# Reading an antibody interface on a YdeI/OmpD-associated protein

The starting design is an antibody Fv, a VH and a VL domain, set against a YdeI/OmpD-associated family protein from Pseudomonadota. All structures and outcomes here are computed predictions, and none comes from an experiment.

Target: IIAFASAADWEAWLGAQPRTSSGVWLKFAKKSSGIASVSQPEAVEGALCHGWIDGQSNPVDKDFWLIRFTPRKARSRWS

Starting design: VH: QVQLLQSGAELVRPGSSVKISCKASGYTFTSYGIHWVKQRPGQGLEWIGQINPKKGTAHYNGNFRDKATLTADKSSSTAYMHLSSLTSEDSAVYFCARTLPIAFVLGYWGQGTLVTVSA VL: DIQMTQSPASLSVSVGETVTITCRASENILNQLIWYQQKQGKSPQLLVYAADKLADGVPSRFSGSGSGTQYSLKINSLQSEDFGSYYCQHSFTLPLTFGAGTKLEIK

Here is the predicted structure of the unmutated complex.
């Protein structure tokens, strides 16, 4: 589980990951918390730009929640 | 390089207030929250809260909700903590800190500001 | 709030000894555990984050371990510059809370 301070930090982390990564759980602060960290829309946008996809979400408490991010798997190849 | 420079020591009377500054340099001020931590003499560390400089919003430890007010000035890259209704329990060193790229990991610390509340 | 119980409160040891400091969280913090060193009169300094990741510039004689509710900081072959206070902190939820500290003194 990781909470990134900014979208730039998340995208830098994504750029360093191997294609074989098993993924990561990101921790997000809810808007009402007043916390400085990467937002869910920013994280989803950054993931898509790096070939990752969001998946399952899980609650934590009134301030935080989790989303699973994994590398997007290649579809079946024709050839 | 990231630096946090705090204002100097304060000697104040009970019932008064004080405002501590934390000037940031070496990074984009609005990209990271500034956290504040209290340390009483001979005692451990206590988290006060965090200011989001981009939005101007803060999150407080409930123990400090009626004691501390956190603000930030984007134009001067400076965070502030205002402490009100001071008592001897508020005599402490106060630190500001910034996170690593991973939130809530306090990697960069100011030098601390000693506040002494003298009856 | 998550309570962090740190032990021992103080420890008298000699240079060259190996030390283990422990930190127990009142609930599972999913490896969101940080260790700080604070020398007298100075600001805390980051040693370990994410339970077992050394911060940049921290000597390899320091190591963190643990999971769930129980975590440890180990210092192999103590050096004279290692004396001071050590604090754990969780970063899982708010408020952030610290252990009460371990003062490491020369014997």
């Amino acid at each position: 589980i990781i909470a990134f301070a900014s979208a730039a930090d998340w995208e830098a982390w994504l750029g360093a990951q191997p294609r074989t990564s098993s993924g990561v759980w990101l921790k997000f602060a809810k808007k009402s918390s007043g916390i400085a960290s990467v937002s869910q829309p920013e994280a989803v946008e950054g993931a898509l730009c790096h070939g990752w996809i969001d998946g399952q979400s899980n609650p934590v408490d009134k301030d935080f929640w989790l989303i699973r991010f994994t590398p997007r798997k290649a579809r079946s190849r024709w050839s | 390089q990231v630096q946090l420079l705090q204002s100097g020591a304060e000697l104040v009377r009970p019932g008064s207030s004080v405002k501590i500054s934390c000037k940031a340099s070496g990074y984009t001020f609005t990209s990271y929250g500034i956290h504040w931590v209290k340390q009483r003499p001979g005692q451990g560390l206590e988290w006060i809260g965090q200011i989001n400089p981009k939005k101007g919003t803060a999150h407080y430890n409930g123990n400090f909700r009626d004691k501390a007010t956190l603000t930030a000035d984007k134009s001067s890259s400076t965070a502030y903590m205002h402490l009100s209704s001071l008592t001897s329990e508020d005599s402490a060193v106060y630190f500001c800190a910034r996170t690593l790229p991973i939130a809530f990991v306090l990697g960069y610390w100011g030098q601390g500001t000693l506040v002494t509340v003298s009856a | 709030d998550i309570q962090m119980t740190q032990s021992p409160a103080s420890l008298s040891v000699s240079v060259g000894e190996t030390v283990t400091i422990t930190c127990r969280a009142s609930e599972n913090i999913l490896n969101q555990l940080i260790w700080y060193q604070q020398k007298q009169g100075k600001s805390p300094q980051l040693l370990v984050y994410a339970a077992d990741k050394l911060a940049d510039g921290v000597p390899s004689r320091f190591s963190g371990s643990g999971s769930g509710t129980q975590y440890s900081l180990k210092i192999n072959s103590l050096q004279s510059e290692d004396f001071g206070s050590y604090y754990c902190q969780h970063s899982f939820t708010l408020p952030l809370t610290f252990g009460a500290g371990t003062k490491l003194e020369i014997k």

Numbering is sequential along each chain. Binder residues are marked VH or VL, and unmarked residues are the target's.

CDR-H3 lies along the target's N-terminal stretch, where VH Pro101 and VH Ala103 make backbone-to-backbone hydrogen bonds with Ala5 and Ala3. VH Tyr32 hydrogen-bonds to helical Asp9, and CDR-H2 meets the segment from Ser33 to Ala36. VH Phe104 and VL Leu94 both rest against Ile35 and Phe64. CDR-L1 covers Ile1, while the backbones of VL Ser91 and VL Phe92 hydrogen-bond to Lys27.

## 1. VL Thr93 to Lys

With VL Thr93 changed to Lys, predicted binding is about the same. This CDR-L3 threonine only grazes Lys27, Val60, Asp61 and Phe64, whereas lysine lies against Val60 and Asp61. A positive charge near an aspartate looks attractive, but the added contact brings no clear benefit. The starting design remains the running best.

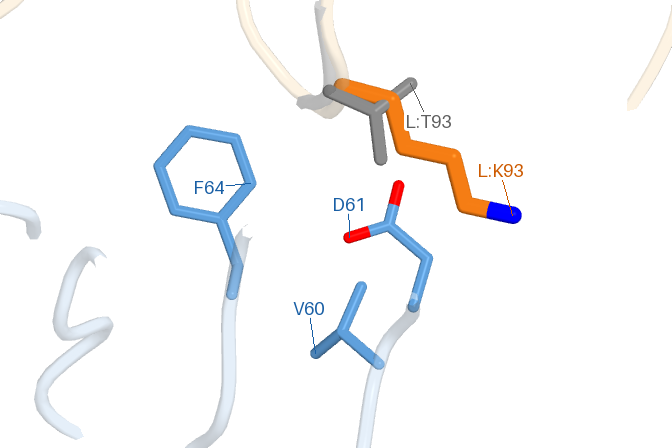
VL Thr93 to Lys beside Val60, Asp61 and Phe64, with the old side chain gray, the new one orange and target residues blue. In every panel, a dashed line is a polar contact in that particular model; the description keeps to bonds found in a majority of the models.

## 2. VH His59 to Ala

Changing VH His59 to Ala gives a better predicted binder. In CDR-H2, histidine hydrogen-bonds to the Ser33 backbone and touches Ile35, and alanine keeps only the Ile35 contact. Elsewhere, VL Leu94 reaches Asp63 and VH Phe104 leaves Ala3. Perhaps the smaller side chain lets the surfaces settle together, outweighing the lost bond. This candidate becomes the running best.

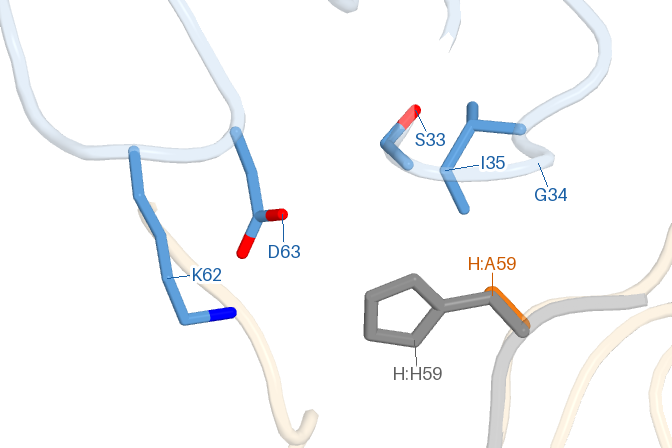
VH His59 to Ala, shown with Ser33, Gly34, Ile35 and Asp63.

## 3. VL Thr93 to Phe

VL Thr93 to Phe makes the modelled interaction far weaker. Threonine has only glancing contacts to lose, yet the candidate cannot be placed reliably on the target. Since flexible lysine is tolerated here, the rigid ring may be hard to accommodate beside Val60 and Asp61. Threonine stays.

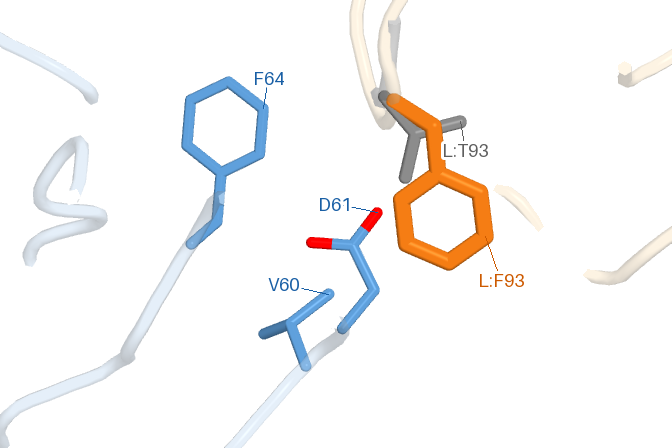
VL Thr93 to Phe near Val60, Asp61 and Phe64.

## 4. VH Asn52 to Phe and VH Phe104 to Val

The candidate with VH Asn52 to Phe and VH Phe104 to Val is a much poorer predicted binder. No dependable arrangement of the complex emerges. The first edit puts a large ring where asparagine meets Ala36, and the second shrinks the side chain covering Ile35 and Phe64. Crowding, lost hydrophobic contact or both could be responsible, and neither edit is kept.

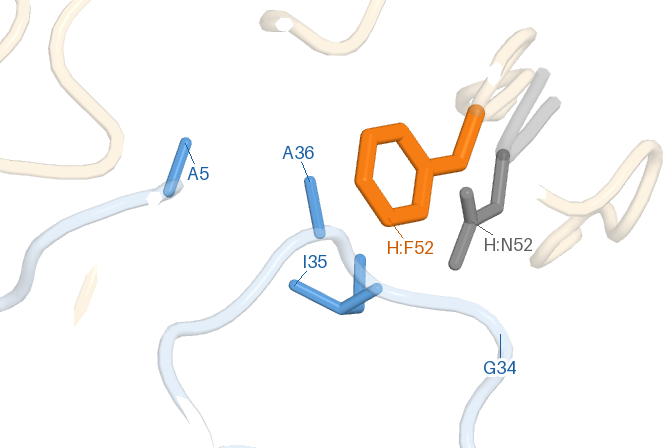
VH Asn52 to Phe, with Ala5, Gly34, Ile35 and Ala36.

## 5. VH Gly33 to Gln and VH Asn52 to Val

Pairing VH Gly33 to Gln with VH Asn52 to Val weakens the modelled interaction sharply. Both original residues face Ala36, the CDR-H1 glycine only just reaching it, and the candidate's position is uncertain. Glutamine adds bulk where there was no side chain, while valine replaces a polar amide with a branched hydrocarbon. Space may be tight here, but the effects cannot be separated. Both edits are dropped.

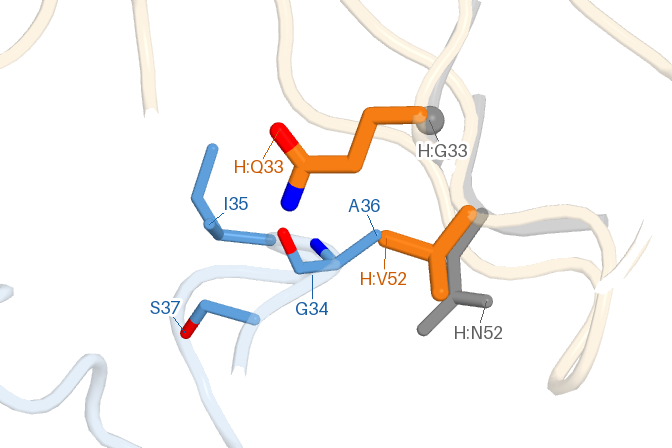
VH Gly33 to Gln and VH Asn52 to Val, overlaid on the earlier design's pose beside Gly34, Ile35, Ala36 and Ser37.

## 6. VL Phe92 to Gln

After VL Phe92 to Gln, predicted binding falls steeply. Phenylalanine rests on Val60 while its backbone bonds to Lys27, and with glutamine the complex has no trustworthy placement. Glutamine could offer the same backbone bond, so the missing hydrophobic ring is the likelier cause. The running best is unchanged.

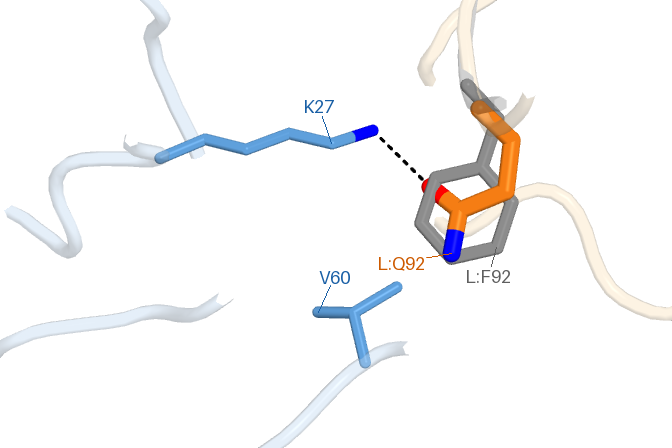
VL Phe92 to Gln next to Lys27 and Val60.

## 7. VL Thr93 to Ser and VL Leu94 to Phe

Together, VL Thr93 to Ser and VL Leu94 to Phe yield a poorer predicted binder. Serine stays peripheral, and phenylalanine keeps leucine's contacts with Ile35 and Phe64 but loses Asp63. VH Ala59 also leaves Ile35, and the hydrogen bond to the Gly34 backbone passes from VH Gln50 to VH Thr57. The larger ring may displace neighboring CDR-H2, though serine could contribute. The pair is set aside.

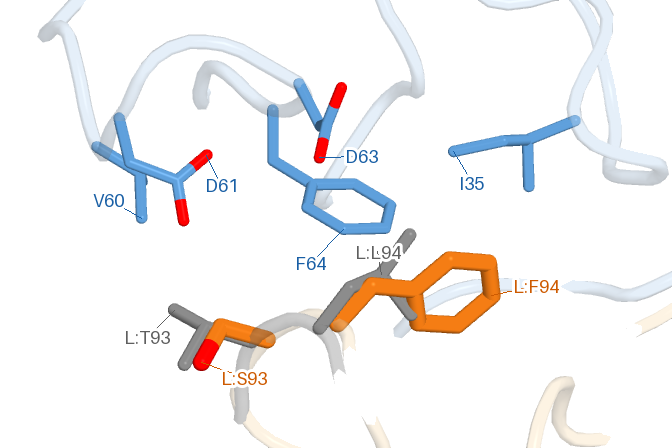
VL Thr93 to Ser and VL Leu94 to Phe among Ile35, Val60, Asp61, Asp63 and Phe64.

## 8. VH Thr99 to Arg and VH Leu100 to Phe

The modelled interaction gets much weaker with VH Thr99 to Arg and VH Leu100 to Phe. Both original CDR-H3 residues merely brush Ala5. Phenylalanine does no more, while arginine presses against Ala5 and bonds to the Ala3 backbone.

Further along, VH Ile102 shifts from Ile2 to Phe4, VH Ala103 loses its packing against Ala3, and VH Phe104 leaves Phe64. VL Thr93 gains contact with Asp61. The new bond seems to come at the expense of the loop's overall fit, and neither edit goes forward.

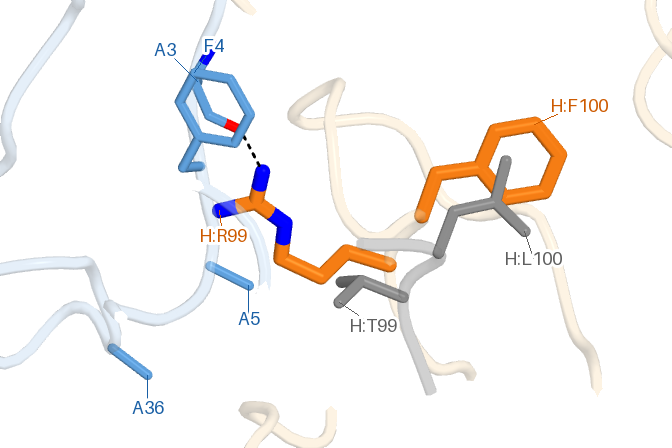
VH Thr99 to Arg and VH Leu100 to Phe, with Ala3, Phe4, Ala5 and Ala36.

## 9. VH Pro101 to Met

VH Pro101 to Met produces a far poorer predicted binder. Proline touches Asp9 and pairs its backbone with Ala5, but the methionine candidate has no reliable pose to inspect. One possibility is that a flexible chain gives up proline's rigidity without adding useful packing. The edit is discarded.

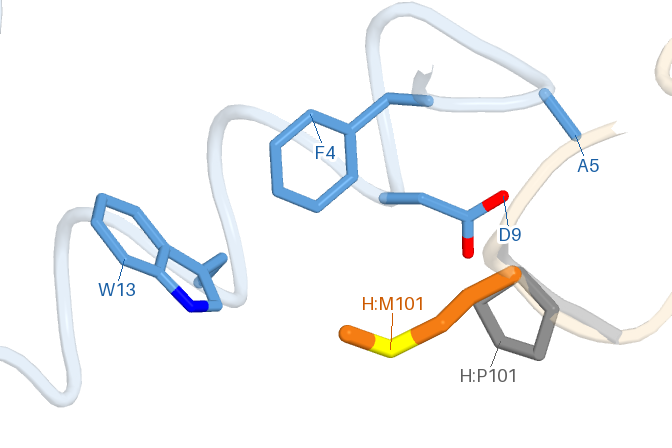
VH Pro101 to Met beside Phe4, Ala5, Asp9 and Trp13.

## 10. VH Pro101 to Phe and VH Ala103 to Leu

Combining VH Pro101 to Phe with VH Ala103 to Leu strengthens the modelled interaction. Both backbone pairings survive, so proline is not indispensable. Phenylalanine adds Phe4 to the Asp9 contact, and leucine extends beyond Ala3 to Ile35 and Ser37. VH Tyr32 also gains Ser6, while VL Gln32 switches its hydrogen bond from the Ile1 backbone to Lys27.

More hydrophobic packing around an intact backbone pairing plausibly explains the gain, although neither edit can be credited alone. Both enter the running best.

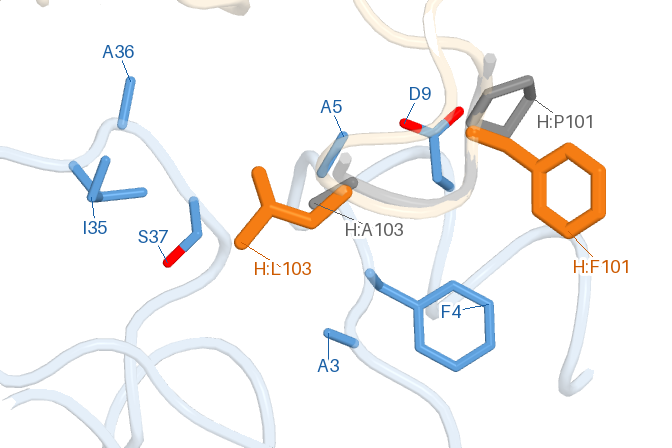
VH Pro101 to Phe and VH Ala103 to Leu, with Ala3, Phe4, Ala5, Asp9, Ile35 and Ser37.

## 11. VL Gln32 to Trp and VL Ser91 to Trp

With VL Gln32 to Trp and VL Ser91 to Trp, the candidate is a much poorer predicted binder. Both original residues hydrogen-bond to Lys27, the serine through its backbone. Two bulky indoles may overfill this polar junction, but the complex is too uncertain to show it. Neither is retained.

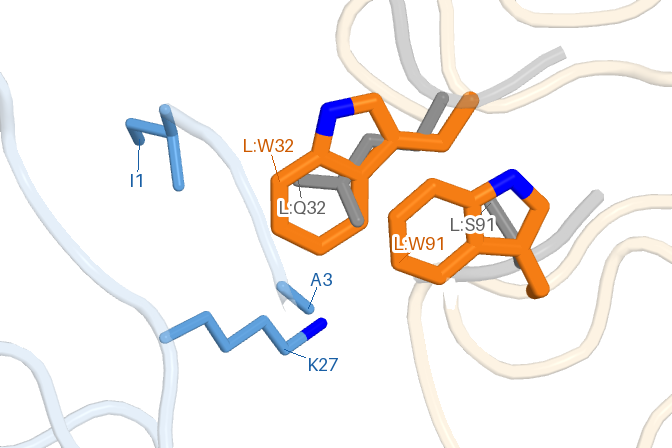
VL Gln32 to Trp and VL Ser91 to Trp near Ile1, Ala3 and Lys27.

## 12. VH Leu103 to Gly

Predicted binding drops heavily when VH Leu103 is changed to Gly. The side chain that meets Ala3, Ile35 and Ser37 disappears, and no convincing placement remains. Because alanine supports a pose in earlier designs, lost bulk may be only part of the cause: glycine could also loosen the backbone that pairs with Ala3. Leucine stays.

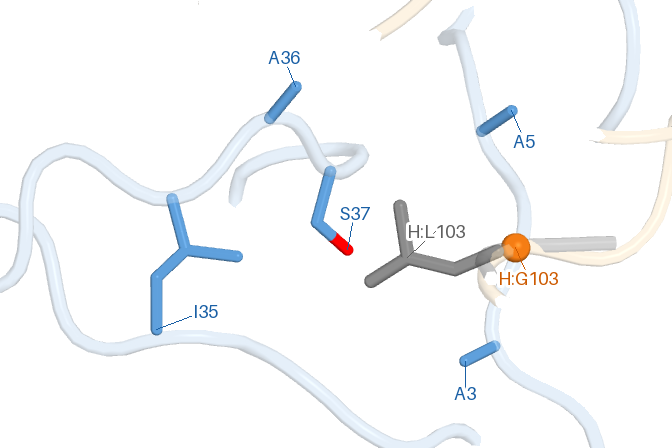
VH Leu103 to Gly, with Ala3, Ala5, Ile35, Ala36 and Ser37.

## 13. VL Ser91 to Asp

VL Ser91 to Asp leaves the modelled interaction weaker. The backbone bond to Lys27 persists, the new carboxylate makes no salt bridge, and VL Gln32 regains its bond to the Ile1 backbone. These contacts do not explain the decline, though an unpaired charge may be costly. The running best keeps serine.

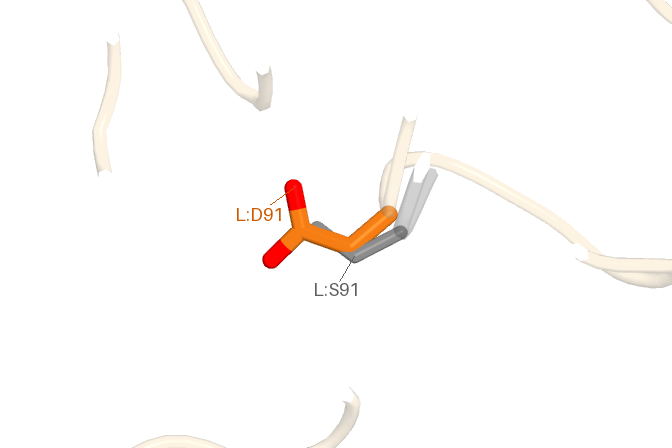
VL Ser91 to Asp, with no target residue close enough to be drawn.

## 14. VH Leu103 to Asn and VL Thr93 to Val

A poorer predicted binder results from VH Leu103 to Asn with VL Thr93 to Val. Asparagine keeps the Ala3 contacts, touches Ala5 and bonds to the Ala36 backbone, but gives up Ile35 and Ser37. Valine remains marginal, and VL Gln32 trades Lys27 for the Ile1 backbone. The added polar bond probably fails to repay the lost packing, although valine's share is unknown. Both edits are left behind.

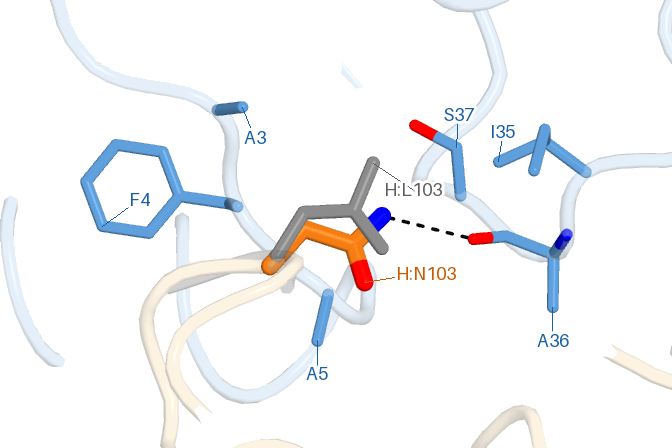
VH Leu103 to Asn among Ala3, Phe4, Ala5, Ile35, Ala36 and Ser37.

## 15. VL Phe92 to Trp

Changing VL Phe92 to Trp makes the modelled interaction stronger. Tryptophan preserves the Val60 contact and the backbone bond to Lys27, and now also lies against Ile1 and Lys27. VL Gln32 moves its bond from Lys27 to the Ile1 backbone. Taken with the glutamine result, this suggests that the site rewards a broad aromatic face. The edit joins the running best.

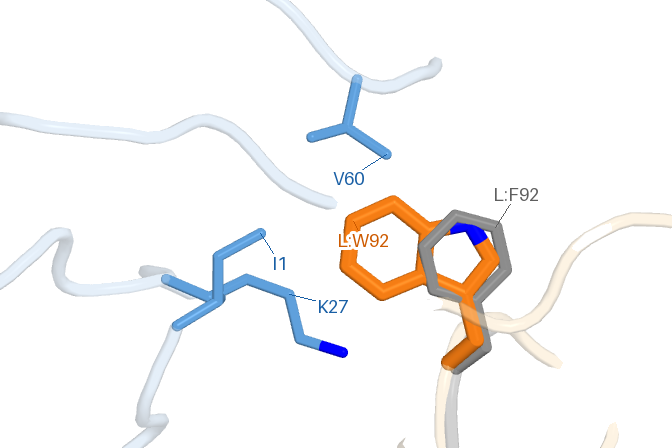
VL Phe92 to Trp against Ile1, Lys27 and Val60.

## The resulting design

The best design overall carries VH His59 to Ala, VH Pro101 to Phe, VH Ala103 to Leu and VL Phe92 to Trp. It is a far better predicted binder than the start, and its interface is modelled with confidence.

Final design: VH: QVQLLQSGAELVRPGSSVKISCKASGYTFTSYGIHWVKQRPGQGLEWIGQINPKKGTAAYNGNFRDKATLTADKSSSTAYMHLSSLTSEDSAVYFCARTLFILFVLGYWGQGTLVTVSA VL: DIQMTQSPASLSVSVGETVTITCRASENILNQLIWYQQKQGKSPQLLVYAADKLADGVPSRFSGSGSGTQYSLKINSLQSEDFGSYYCQHSWTLPLTFGAGTKLEIK

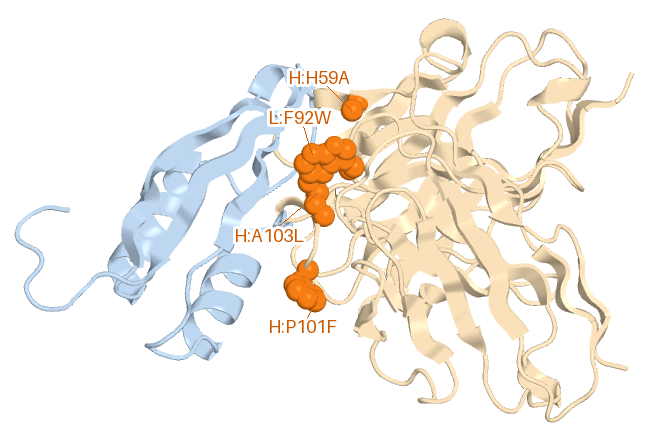
The whole final complex, with the target pale blue, the binder pale orange and the side chains that differ from the start as orange spheres.

## What this target wants

The predictions favor backbone pairing surrounded by hydrophobic packing. VH positions 101 and 103 pair with Ala5 and Ala3, and do best as phenylalanine and leucine together, reaching Phe4 and Ile35. VL position 92 favors a large aromatic spanning Ile1, Lys27 and Val60, while VH position 59 does better with alanine than histidine.

The best model also keeps VH Phe104 and VL Leu94 over Ile35 and Phe64. Its polar anchors include VH Tyr32 to Asp9, VH Gln50 to the Gly34 and Ala36 backbones, and the CDR-L3 backbone to Lys27.

Single edits argue against methionine at VH 101, glycine at VH 103, aspartate at VL 91, glutamine at VL 92 and phenylalanine at VL 93. Paired edits suggest, less firmly, avoiding extra bulk near Ala36, at VH 99 and 100, and at VL 32, 91 and 94. In these models, a new hydrogen bond is a poor trade when it costs established packing.